Minibinder variants against YcgR 2

The target was flagellar brake protein YcgR 2 from Dechloromonas aromatica, possibly a single domain of it. Its site combined hydrophobic strand residues with charged and polar groups on neighbouring loops and helices.

Target sequence: MTQIAQLSEAEIEARFRVMGTKPVAFLIAGFAKEREPFSVHFGAGGEMFLTTPLAVEPEKGLLIFDCSGSVESNQRFLRSDRNIFIGRPGGVHVQFTTGAAREVAHEGGKAFAVALPQYIVRLQRREYFRVETPRVNPLEFFGRLADGSLLKLPVHDISISGLGVDAAVLPEGVMPGVVLPNCHFSLPGDGKDMFFSATIRNTLELERRSGARHWRIGMQFNDLSSGDETRIQRYIARIERERHELS

The binder had 63 residues, with two helices joined by a loop.

Starting sequence: LEEIYRDNEAKTDGLAFELHFEMRKYSKSRKGNAKVRHEFQPRFEKVHQDFIRQLREWKAANQ

The two are predicted to dock like this:
Amino acid sequence: MTQIAQLSEAEIEARFRVMGTKPVAFLIAGFAKEREPFSVHFGAGGEMFLTTPLAVEPEKGLLIFDCSGSVESNQRFLRSDRNIFIGRPGGVHVQFTTGAAREVAHEGGKAFAVALPQYIVRLQRREYFRVETPRVNPLEFFGRLADGSLLKLPVHDISISGLGVDAAVLPEGVMPGVVLPNCHFSLPGDGKDMFFSATIRNTLELERRSGARHWRIGMQFNDLSSGDETRIQRYIARIERERHELS
Amino acid sequence: LEEIYRDNEAKTDGLAFELHFEMRKYSKSRKGNAKVRHEFQPRFEKVHQDFIRQLREWKAANQ
Repeated sequence: MTQIAQLSEAEIEARFRVMGTKPVAFLIAGFAKEREPFSVHFGAGGEMFLTTPLAVEPEKGLLIFDCSGSVESNQRFLRSDRNIFIGRPGGVHVQFTTGAAREVAHEGGKAFAVALPQYIVRLQRREYFRVETPRVNPLEFFGRLADGSLLKLPVHDISISGLGVDAAVLPEGVMPGVVLPNCHFSLPGDGKDMFFSATIRNTLELERRSGARHWRIGMQFNDLSSGDETRIQRYIARIERERHELS
Repeated sequence: LEEIYRDNEAKTDGLAFELHFEMRKYSKSRKGNAKVRHEFQPRFEKVHQDFIRQLREWKAANQ
């Protein structure tokens, strides 16, 4: 059993696979754009190094990614004929297998290239499944900082485990590990607020399409009730259905 | 066995969060990101090797 992958193919349902040259290339190009970190496992799972996808060359069917910082590790890696990439973009488990890598030049430095995988596993378990919320009627997150300041911020994405919210300026006192004990938001058409305690998990500075800078604040629900989980699951399913109908 | 997988997943998820946060905060450059990844490498290796050891021990005890 290959434990370096964290998931076996027997544990993966076919519906968790993203297949086809164009969908695979598109997904990985997004990882490169966001500088998503991945671990690369080789040597029958005994060795690993951290990397970031740098680019996808879809016409050549290539994934370009960064070398490790170790000459010896890079030399051993180049002898591997089966490599497993594992990452957690947006908290979603992503995994794929590649064949042998070769060294290439990329933007004035050394990098590795592999053929794009035939498919990518994206495990969106129920409790980790995230959707971006509609921009037309954005959900509003409400919370209070330790100094009593009110946070009123638009929600960018939602799952049963947490929220991502947007801020033009990072509020003072918002940093990973901070607990916000009295938070709430409401879902459209629901009429009742959901109340919860949340822990800040990340703060990321991002650039909007207009070039303007803003912050994304990720938080985890600490004490969401099963009834509120169900309300969130229903909302996610509705958003997903609506997006499929537009495609 | 499920506890071993869950423990590894939780530890790996926490490290991945920290790494991505530092890559975004520390540096916007490829070289800067590579330096952050290099600094995090031993922590990922320890988690992975502990996971492999736990699996070997479990397999030996449950054959």

All structures and outcomes below came from modelling, and none was checked by experiment.

1. The first round made F21R in binder helix 1, where Phe21 only grazed target Pro176. Predicted binding was stronger, and the variant became the running best. The binder shifted, and Arg21 formed a salt bridge with target Glu132. Trading an underused aromatic ring for a charge partner probably helped.

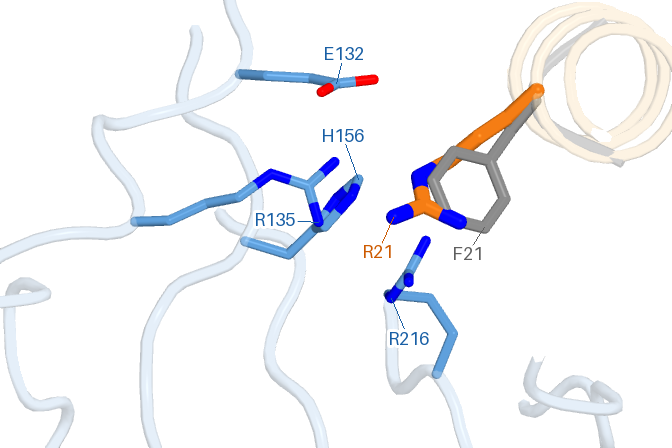
F21R near target Glu132, Arg135, His156 and Arg216, with the old side chain gray, the new one orange and target residues blue. Each close-up shows one of several predicted models, with close polar atoms joined by dashes; the text counts only contacts that most of the models share.

2. T12M replaced a helix 1 threonine that rested against target Arg88. Expected affinity was about the same, so the running best stood. The pose moved, but Met12 lay against the same arginine, suggesting that extra length offered little here.

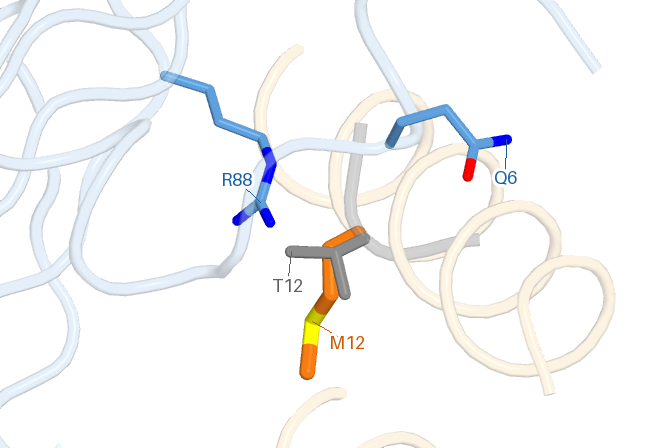
T12M beside target Gln6 and Arg88.

3. R6W replaced a helix 1 arginine that paired with target Glu127 but also sat near the like charge of Arg125. The variant was expected to be a weaker binder and was dropped. Trp6 met target Thr2, Arg201 and Asn202 in a shifted pose, while binder Asp13 stopped packing against target Arg88. The new contacts apparently did not repay the lost salt bridge and packing.

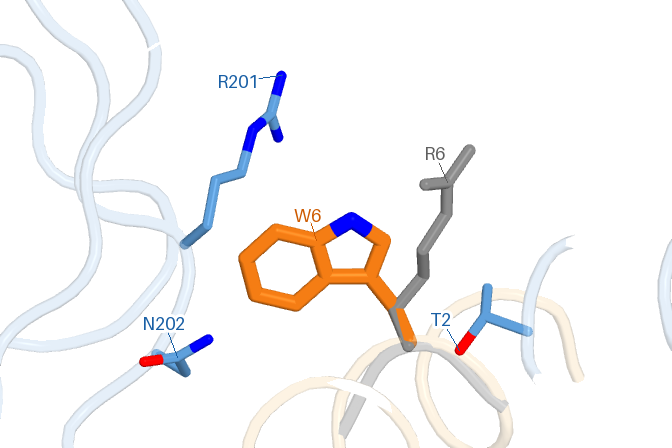
R6W with target Thr2, Arg201 and Asn202.

4. This round combined N8H and D13E in helix 1 with F40I and E45L in helix 2. Asp13 had touched target Arg88 and Tyr128 and paired with Arg130. Asn8 and Phe40 had brushed target Gln6 and Leu50, respectively, and Glu45 had lain against Met48. Predicted binding was weaker, and the set was discarded. Glu13 engaged target Arg88 and Gln233, His8 had no stable partner, and the other two retained the old contacts. An accompanying pose shift may have mattered, but no single replacement could be blamed.

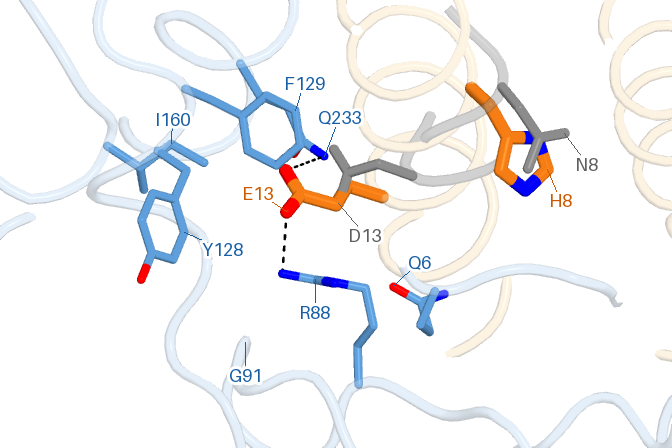
D13E and N8H among target residues including Gln6, Arg88, Tyr128 and Gln233.

5. A16F enlarged a helix 1 alanine that touched target Arg88. The replacement was expected to enhance affinity and joined F21R in the running best. Phe16 reached target Pro37, Phe38 and Gly87 as well as Arg88. The ring probably filled space that a methyl group had left open, burying more surface without moving the binder.

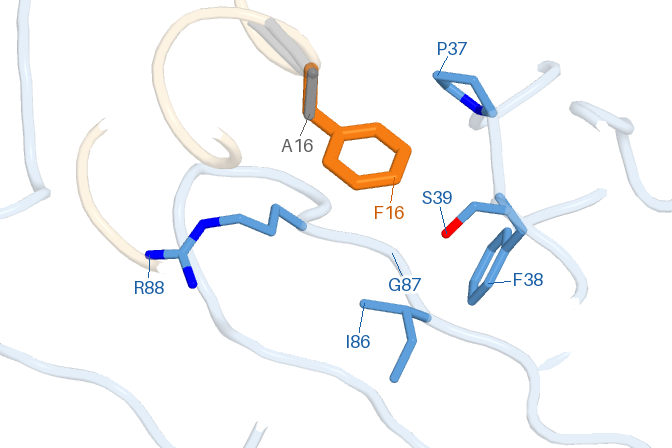
A16F with target Pro37, Phe38, Gly87 and Arg88.

6. K11L and R21K in helix 1 came with R43K and I52L in helix 2. On the target, Lys11 had contacted Arg201 and Asn202; Arg21, Glu132 and His156; Arg43, Thr203 and Leu204; and Ile52, Ile4. Predicted binding hardly changed, and none was kept. Lys21 preserved the salt bridge, and all four positions retained packing despite some lost hydrogen bonds, as might suit mostly conservative replacements.

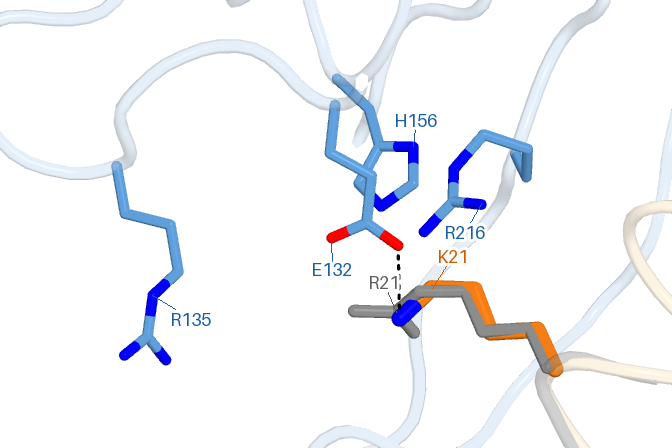
R21K near target Glu132, Arg135, His156 and Arg216.

7. Next came D13W, E18F and H20N in helix 1, with I52Y. Asp13 had formed salt bridges with target Arg88 and Arg130, and Glu18 with target Arg216. His20 had contacted target Glu34, Glu36 and Pro37, and Ile52 target Ile4. Together they were expected to reduce affinity and were set aside. In a shifted pose, Trp13 lay against target residues including Arg88 and Ile160, Phe18 reached Gln233 and Ala237, Asn20 bonded to Glu36, and Tyr52 spread along the target's N-terminus. The added packing may not have offset the lost charge pairs.

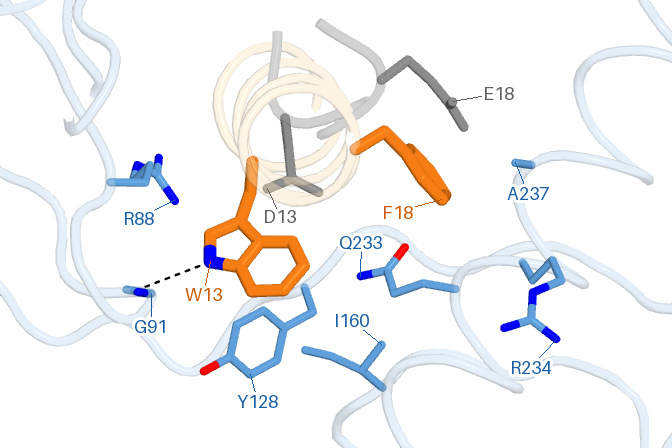
D13W and E18F with target residues including Arg88, Ile160, Gln233 and Ala237.

8. A10R lengthened a helix 1 alanine lying against target Arg201. Modelled affinity stayed level, leaving the running best in place. Arg10 met target Tyr128, while binder Lys11 lost its contacts with target Arg201 and Asn202, so gains and losses possibly cancelled.

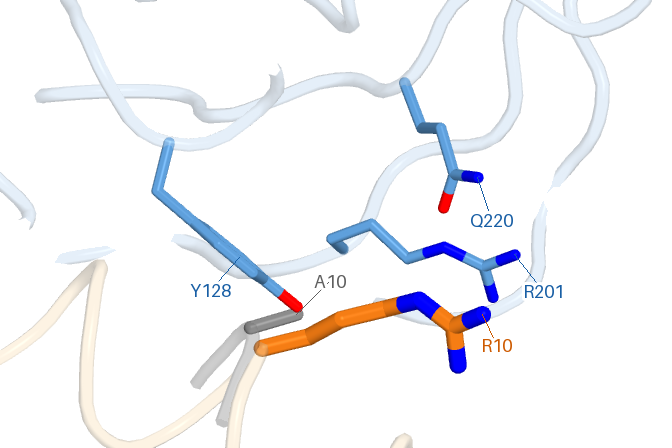
A10R near target Tyr128, Arg201 and Gln220.

9. D13V and F17D in helix 1 were combined with S29Y in the loop and N33Q in helix 2. Asp13 had paired with target Arg88 and Arg130, Phe17 had rested on target Arg130, His156 and Asp157, and the other two had skimmed Arg35. The result was expected to be a weaker binder and was not retained. The pose changed: Val13 touched target Arg88 and Gln33 touched Arg35, but Asp17 only grazed His244 and Tyr29 had no lasting contact. Losing Asp13's charge or Phe17's ring was a plausible cause.

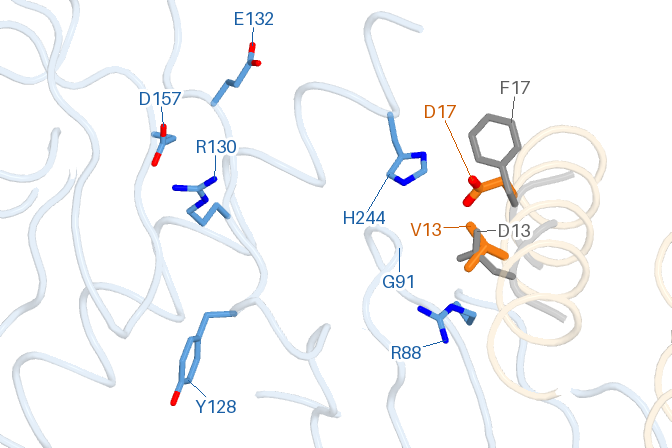
D13V and F17D with target residues including Arg88, Arg130, Asp157 and His244.

10. L15H replaced a helix 1 leucine packed against target Asn202 and Leu204. Predicted binding was much weaker, so leucine stayed. His15 kept both neighbours, but the binder moved and its Glu9 lost a salt bridge to target Arg88. A polar ring may have suited this spot poorly, although the local contacts did not explain so large a drop.

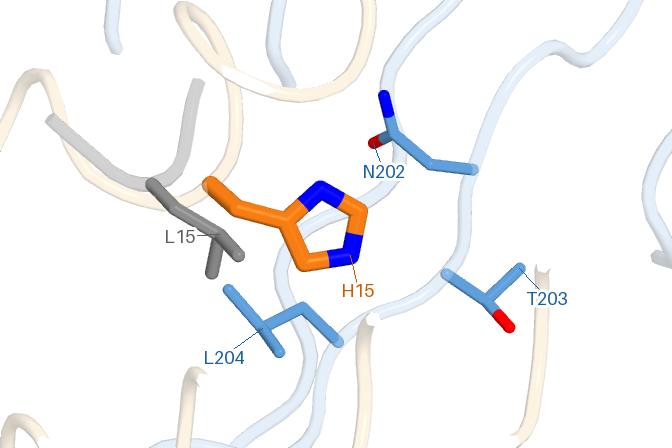
L15H beside target Asn202, Thr203 and Leu204.

11. Q49S shortened a helix 2 glutamine in faint contact with target Gly45 and Gly46. It was expected to leave affinity essentially unchanged and was not adopted. Ser49 had no steady partner, and there had probably been little to lose.

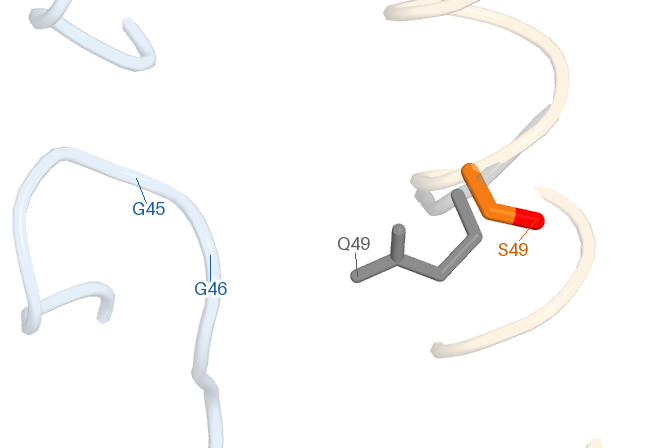
Q49S near target Gly45 and Gly46.

12. A10R returned alongside H20G, S27G in the loop and H38D in helix 2. Ala10 had touched target Arg201, while His20 had bonded to the backbone of target Glu34 and lain against Glu36 and Pro37. Ser27 and His38 had lacked stable contacts. Predicted binding was stronger, and all four entered the running best. The pose shifted, yet Arg10 and Asp38 merely brushed target Glu240 and Gly69, and neither glycine held a contact. These contacts did not explain the gain. Since A10R alone had been neutral, at least one of the others was probably needed.

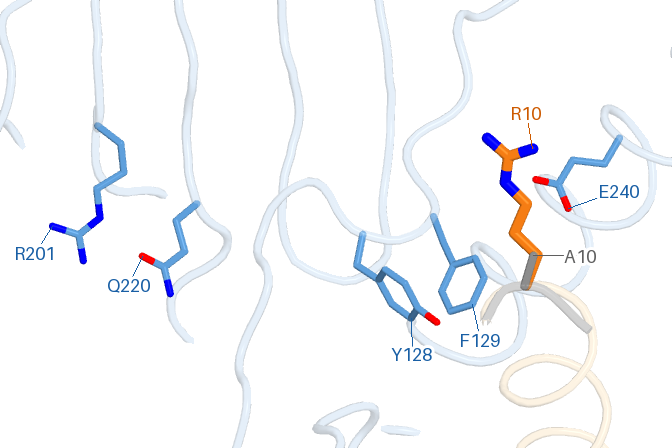
A10R with target Tyr128, Phe129, Arg201, Gln220 and Glu240.

13. T12M was repeated on the new running best, where Thr12 lightly touched target Arg88. Again predicted binding was about the same, and threonine stayed. Met12 also only skimmed Arg88, consistent with a peripheral position.

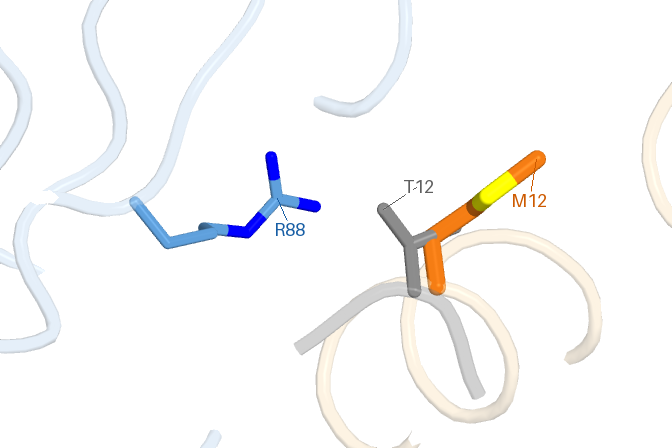
T12M beside target Arg88.

14. Q49D replaced the glutamine that now hydrogen-bonded to the backbone of target Gly46. The variant was expected to bind about equally well and was not carried forward. Asp49 had no steady contact in the shifted pose, suggesting, with round 11, that this side chain contributed little.

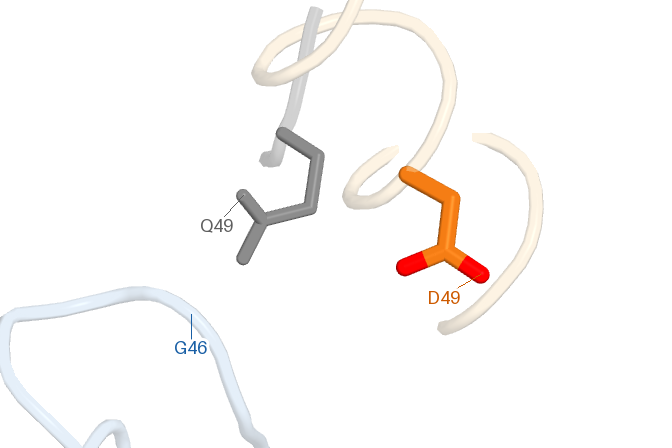
Q49D beside target Gly46.

15. K28D in the loop accompanied N33Q, R37H and Q41N in helix 2. Lys28 had contacted target Lys33 and Arg35, and Asn33 had grazed Arg35. Arg37 had paired with target Asp66 and bonded to Thr52, while Gln41 had bonded to the backbones of target Met48 and Leu50. The set was expected to reduce affinity and was dropped. The pose shifted, with Asp28 barely reaching Arg35 and Gln33 resting against it. His37 kept the Thr52 bond but lost the salt bridge, and Asn41 kept only the Leu50 bond. Shorter reach and lost positive charge were likely contributors, though neither was isolated.

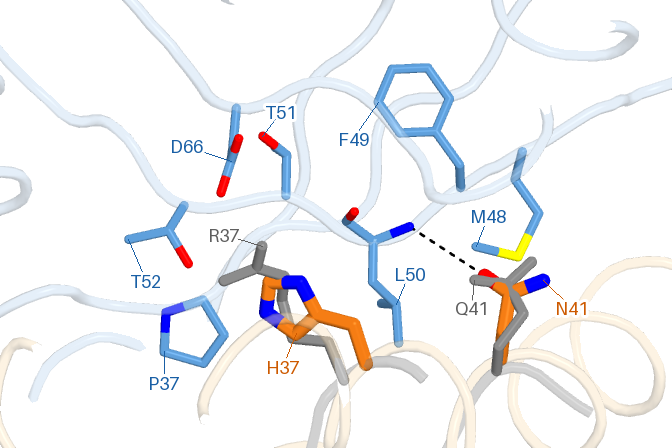
R37H and Q41N with target residues including Met48, Leu50, Thr52 and Asp66.

The best design overall came from round 12 and carried A10R, A16F, H20G, F21R, S27G and H38D. Its predicted binding was far stronger than the start's, and its interface was modelled with confidence.

Final sequence: LEEIYRDNERKTDGLFFELGREMRKYGKSRKGNAKVRDEFQPRFEKVHQDFIRQLREWKAANQ

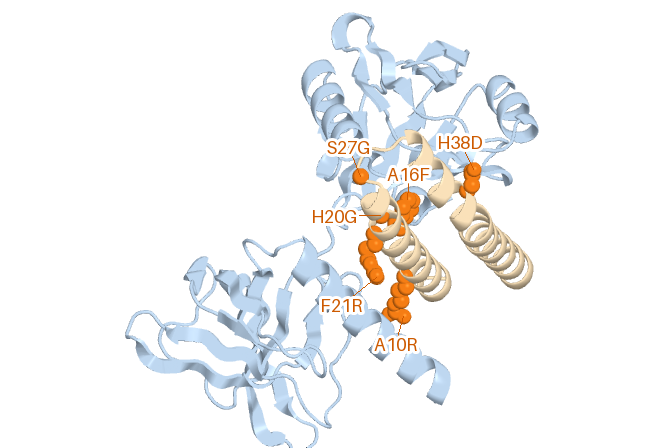
The final complex, with the target pale blue, the binder pale orange and side chains that differ from the start as orange spheres.

On binder helix 1, the predictions favored an aromatic ring at position 16 against target Pro37, Phe38, Gly87 and Arg88. Hydrophobic Leu19 and Met23 also covered target Pro37, Phe17 met target Thr230 and Gln233, and acidic Asp13 paired with target Arg88. Arginine at position 21 helped when introduced, although its salt bridge was not among the final contacts.

On helix 2, the favored design had arginines at 30 and 37 for target Asp66, glutamine at 41 for strand backbone bonds, Phe44 over target Met48 and Leu50, and His48 bonded to target Gly45. Those roles rested mainly on modelled contacts. Binder positions 12 and 49 tolerated the replacements tried. The predictions disfavored histidine at 15 most strongly, and also tryptophan at 6 and the combinations that replaced Asp13 or shortened Arg37 and Gln41.